Side-chain replacements in a minibinder against a Digenea TCP-1/Cpn60 chaperonin family protein

The target was a TCP-1/Cpn60 chaperonin family protein from Digenea, possibly a single domain of it.

Target sequence: MPVFIDWYFGSTYISCSVEGYIECVVPGAGAFEIHAHRQLSRYSHEIKGRARLGVQAFANALLVIPKVLAVNAGHDTQETMVKLLEEAAKVEKRCGGNPPNELIGLDLTTGNAMIPAQVGVYDNFIVKKQIISSW

Starting binder sequence: PPLVDPIISMYKNGASVKIILSMAKEVAKSMRENGNDDMAREFLEALIEELEAMPPSDDVRRLIRELRKVLRN

All structures and binding effects described here were computed rather than measured, and they may be mistaken.

The first step, M39R in helix 3 of the binder, was predicted to impair binding severely. The methionine had rested against target R50 and L53, whereas the variant could not be placed reliably on the target. Arginine would put a positive charge beside target R50 and offer a poorer nonpolar partner for target L53, either of which could explain the result.

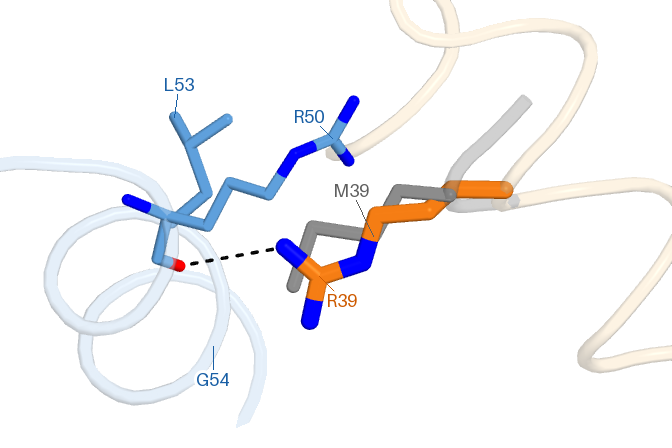
M39R near target R50, L53 and G54, with the old side chain in gray, the new one in orange and target residues in blue. Only one of the repeated predictions is pictured each time, with dashes for its possible hydrogen bonds; some don't hold up in repeat predictions, and the text doesn't count them.

L3P+S22Q, in binder helices 1 and 2 respectively, was expected to enhance affinity and became the baseline. Proline, which is readily accommodated at the start of a helix, kept the leucine's contacts with target F58 and W135 but no longer reached target G54. Glutamine lay against target V64, as serine had, and binder P6 lost contact with target S134. These changes did not explain the gain, and neither replacement could be credited alone.

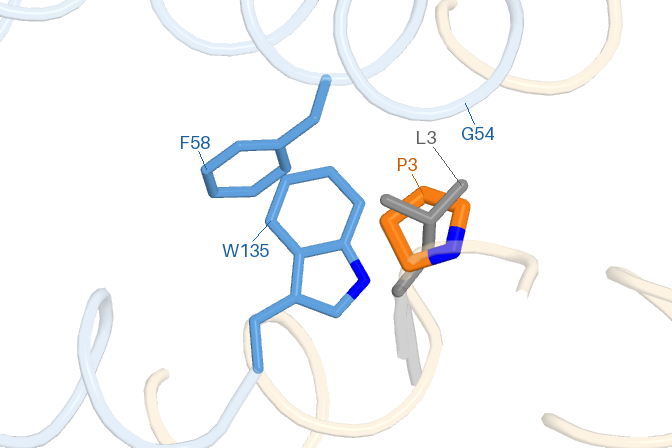
L3P with target G54, F58 and W135.

With P6H in helix 1, predicted affinity fell sharply. The proline had nestled against target F58, I131 and W135, and exchanging its compact nonpolar ring for a polar imidazole gave no dependable model of the complex. The cause could therefore not be traced to particular contacts.

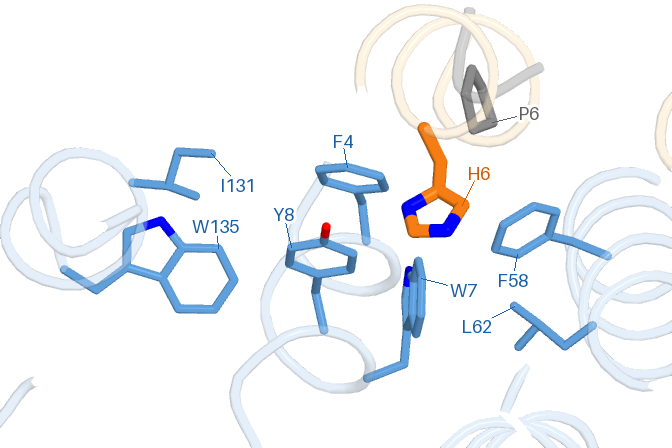
P6H with nearby target residues, including F58, L62, I131 and W135.

S30T in helix 2 was predicted to improve binding greatly and was carried into the baseline. Both serine and threonine touched target A57, but the neighboring binder M31 now also reached target L53, while binder E26 drew away from target V64. Threonine keeps the hydroxyl and adds a methyl group, which may have given a closer fit against this small nonpolar patch.

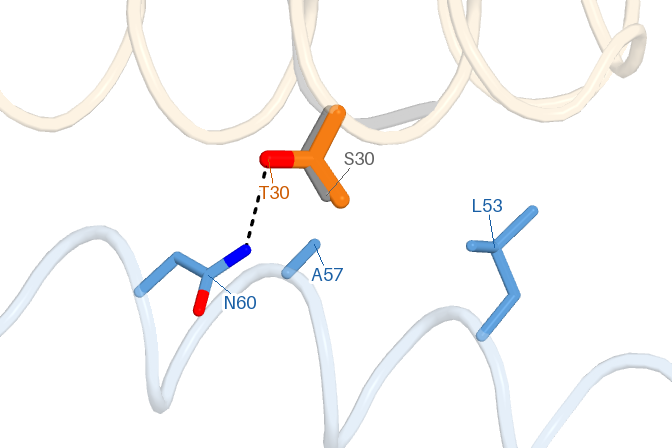
S30T with target L53, A57 and N60.

The next step, D5G+M10A in helix 1, left predicted affinity about the same and was not retained. The aspartate had lain against target S134 and made a backbone hydrogen bond to it, whereas glycine only grazed that residue. Alanine preserved the methionine's contact with target I131, and binder S9 formed a hydrogen bond to target S134. That bond may have made up for the one lost.

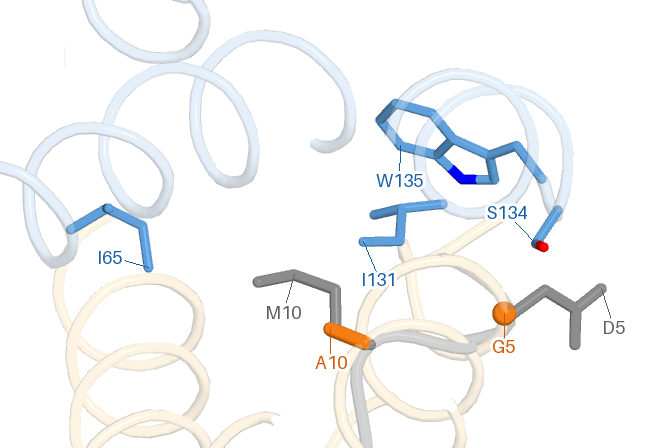
D5G+M10A with target I65, I131, S134 and W135.

V27T in helix 2 was expected to hurt binding, and the valine was kept. Valine had sat against target A57, but threonine made only glancing contact with target A57 and A61. Because these side chains have nearly the same shape, the likely cost was placing a hydroxyl against alanine methyl groups, which cannot hydrogen-bond to it.

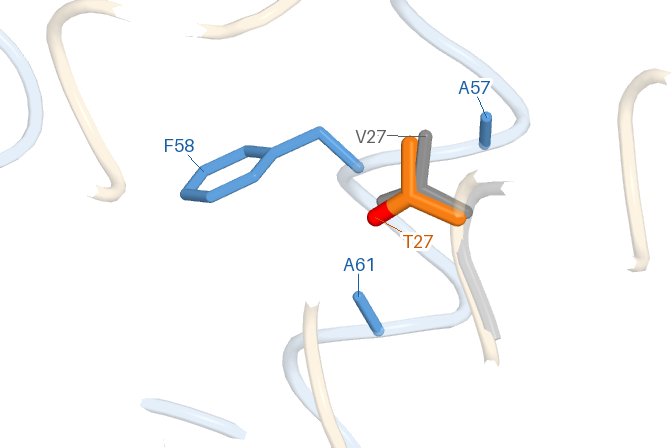
V27T with target A57, F58 and A61.

For P3I+T30S, in helices 1 and 2, predicted affinity fell, so the baseline stood. Isoleucine contacted target G54 and F58, giving up the proline's contact with target W135, and serine remained against target A57. Undoing the favorable S30T replacement could plausibly account for the decline, leaving the effect of isoleucine unresolved.

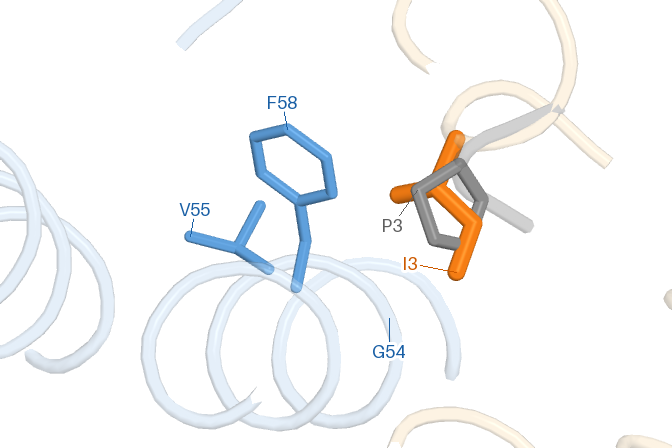
P3I with target G54, V55 and F58, with the old binder laid onto the new pose.

P6H was then tried on the baseline containing T30, where it was predicted to have little effect on binding and was not adopted. Histidine contacted target F58, S134 and W135, and hydrogen-bonded to the latter two and to the backbone of target I131. Binder P2 gained contact with target W135 and binder M23 with target F58, but binder P3 left target F58 and binder D5 left target S134. These gains and losses may have cancelled. The earlier result for histidine thus appeared to reflect the sequence background or uncertainty in the modelling, rather than a simple lack of room.

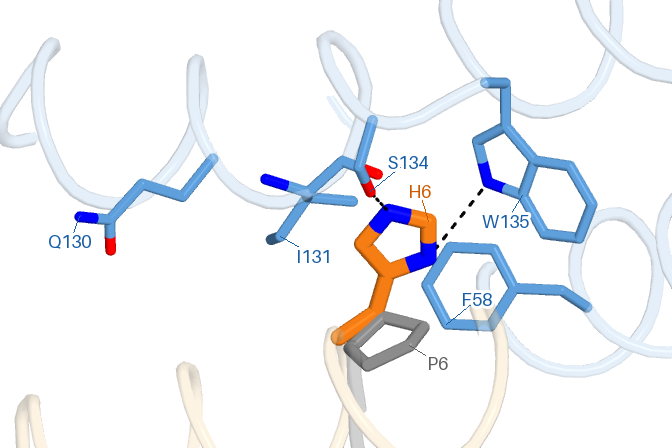
P6H with target F58, Q130, I131, S134 and W135.

N34S in helix 2 was expected to be roughly neutral for affinity and was set aside. Serine touched target L53 just as asparagine had. A leucine side chain offers no hydrogen-bonding partner, so the amide probably contributed little that a smaller polar group could not.

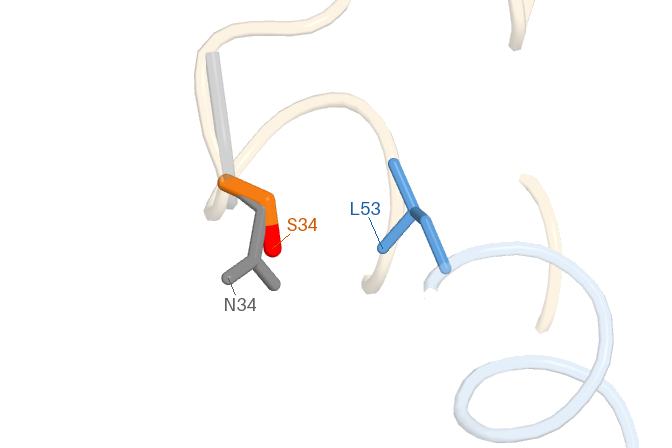
N34S with target L53.

E26W+E42W, in helices 2 and 3, was predicted to impair binding heavily. Binder E26 had lain against target N60 and A61, and binder E42 had formed a salt bridge with target R50. No reliable bound arrangement emerged for the variant. Loss of the charge pair and crowding by the bulky indole rings were both plausible causes, but this step could not separate them.

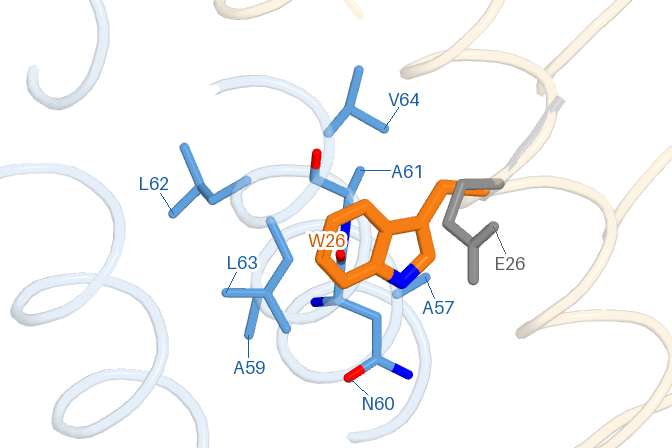
E26W with target residues including A57, N60, A61 and V64, with the variant laid onto the earlier design's pose.

With P6S in helix 1, predicted affinity rose, and the variant became the baseline. Serine kept the proline's contact with target F58 and replaced its nonpolar contacts with target I131 and W135 by hydrogen bonds to the I131 backbone and to W135. Binder P2 settled against target S134 and W135, and binder N13 hydrogen-bonded to target Q130, although binder P3 lost target F58 and binder D5 lost target S134. Histidine had made similar bonds without a net gain, suggesting that the site favored a polar group on a small side chain.

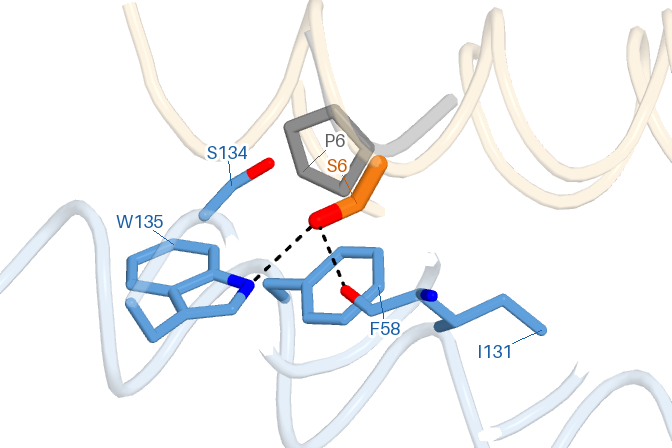
P6S with target F58, I131, S134 and W135.

S6L, at the same position, was expected to reduce affinity and was discarded. Leucine spread across target F58, I131, I132, S134 and W135 but could not form the serine's hydrogen bonds. Binder P3 reached target G54, while binder P2 parted from target S134 and binder I19 from target I65. The broader nonpolar contact apparently did not repay the lost polar interactions.

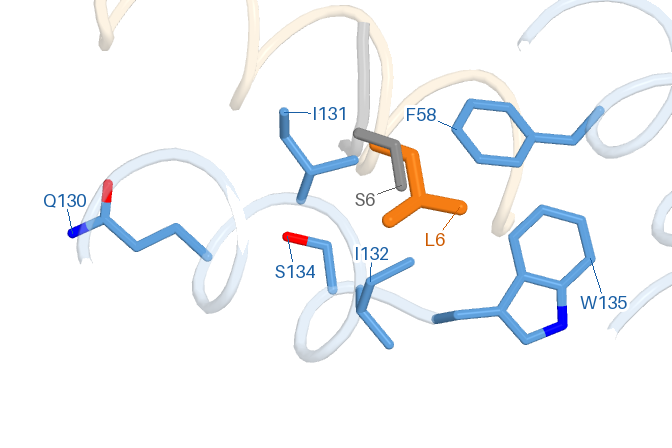
S6L with target F58, Q130, I131, I132, S134 and W135.

M10I in helix 1 made little difference to predicted affinity, and the methionine stayed. Isoleucine retained contact with target I131 and added target F58, and binder E26 touched target N60. However, binder I19 lost target I65 and binder M23 lost target F58. Nonpolar contact seemed to have been redistributed with no overall benefit.

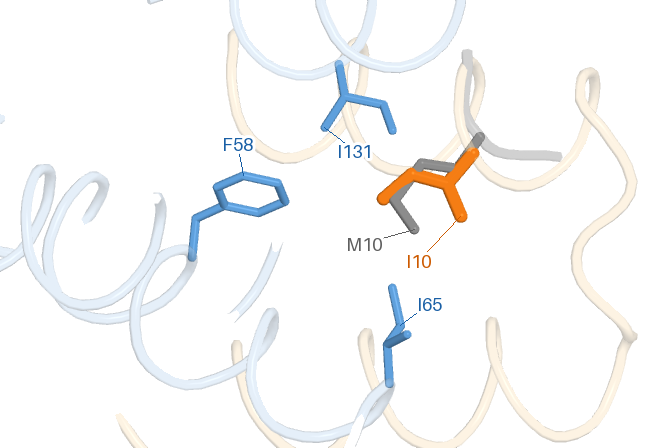
M10I with target F58, I65 and I131.

S6V in helix 1 was predicted to impair binding and was not taken forward. Valine rested on target F58 and I131 without the serine's hydrogen bonds. The bond from binder N13 to target Q130 also disappeared, while binder E26 gained contact with target N60. Since valine is smaller than leucine and also fell short, the missing hydroxyl was a likelier common cause than bulk alone.

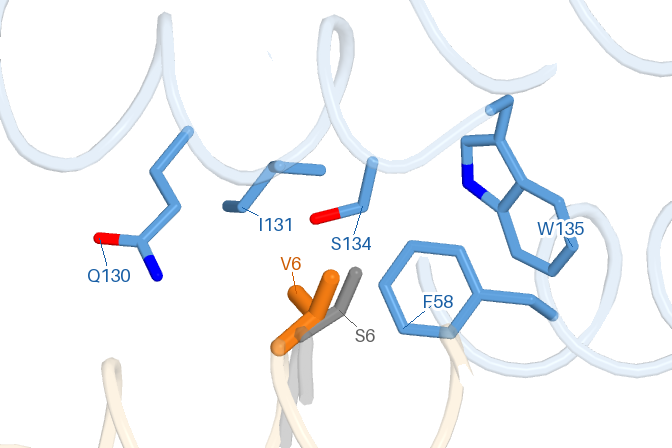
S6V with target F58, Q130, I131, S134 and W135.

V27A in helix 2 was expected neither to help nor to hurt appreciably, so the baseline was unchanged. Alanine still met target A57. Binder P3 reached target G54, binder E26 touched target N60 and binder T30 hydrogen-bonded to N60, while binder I19 and M23 lost target I65 and F58, respectively. Taken with V27T, this suggested that nonpolar character mattered more here than size.

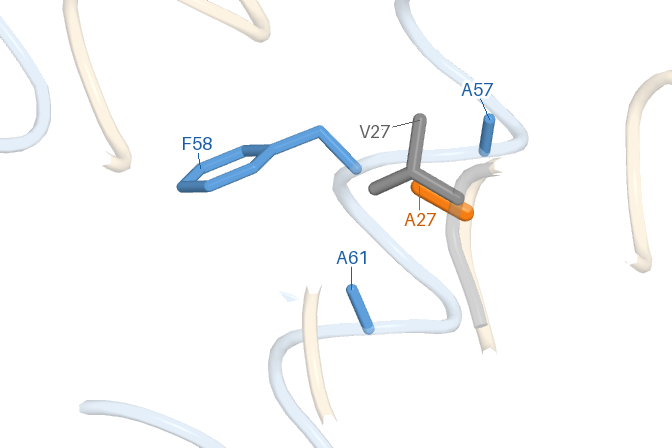
V27A with target A57, F58 and A61.

For N13T in helix 1, predicted affinity held about level, and the asparagine was retained. It had contacted target V127 and hydrogen-bonded to target Q130, whereas the shorter threonine scarcely reached either. Those interactions therefore seemed to contribute little, perhaps because water can satisfy the same polar groups.

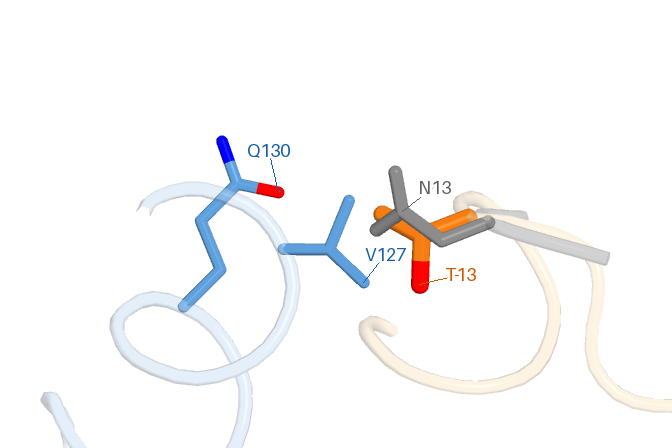
N13T with target V127 and Q130.

P3G+N36Q, in helix 1 and the loop between helices 2 and 3, was expected to reduce affinity greatly and was dropped. Glycine kept only a trace of the proline's contact with target W135, while glutamine touched target L53 as asparagine had. Binder T30 gained a hydrogen bond to target N60, but binder S6 and N13 lost theirs to target W135 and Q130, and binder P2 left target S134. The losses clustered in helix 1, consistent with flexible glycine loosening its start, although a cost from the loop replacement could not be excluded.

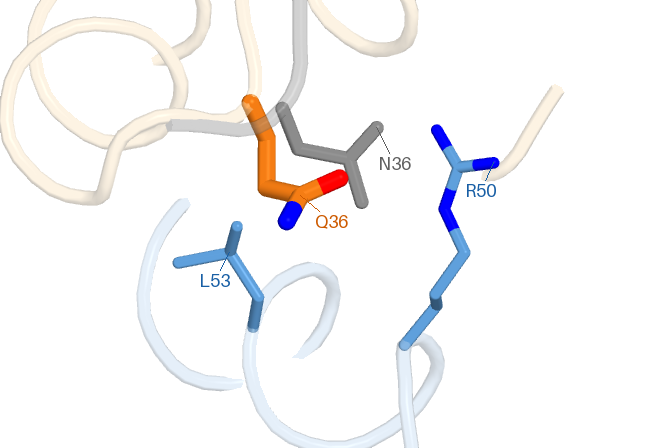
N36Q with target R50 and L53.

With E26Y in helix 2, predicted affinity fell steeply, and the glutamate was kept. Tyrosine maintained contact with target A61 and extended to target V64, so the contacts did not explain the decline. Together with the earlier variant containing E26W, the result suggested that a large aromatic ring, or the loss of the negative charge, suited this position poorly.

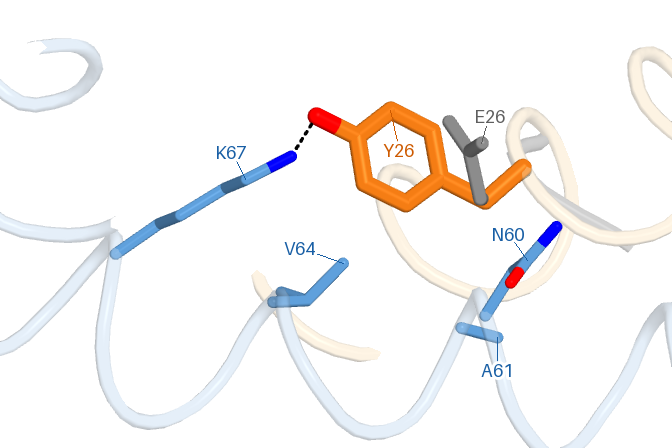
E26Y with target N60, A61, V64 and K67.

The best design overall carried L3P+P6S+S22Q+S30T. It was predicted to bind far better than the starting design, and its interface was modelled with confidence.

Final binder sequence: PPPVDSIISMYKNGASVKIILQMAKEVAKTMRENGNDDMAREFLEALIEELEAMPPSDDVRRLIRELRKVLRN

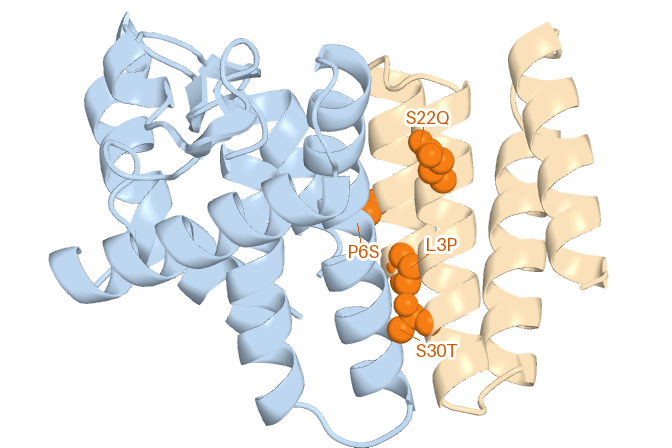
The final complex, with the target in pale blue, the binder in pale orange and the side chains that differ from the start as orange spheres.

Overall, the predictions favored a binder whose helix 2 covered the target's nonpolar helical surface. Binder I19 met target I65 and V68, binder Q22 met target V64, binder M23 spanned target F58, A61, L62 and V64, and binder M31 met target L53 and A57, although none of these was varied alone. Opposite target A57, the preference was for threonine over serine at binder position 30 and for a small nonpolar residue, valine or alanine, at position 27. In helix 1, serine was favored at position 6, where it hydrogen-bonded to target W135 and the I131 backbone, with binder P2 and P3 also resting on W135. Near target R50, the preferred design kept uncharged M39 and the salt bridge from E42. Binder positions 10, 13 and 34 tolerated the conservative replacements tried.

The predictions argued against arginine at binder position 39, tyrosine at 26, threonine at 27, and leucine or valine at 6. They also disfavored the pairs E26W+E42W and P3G+N36Q, without singling out either member.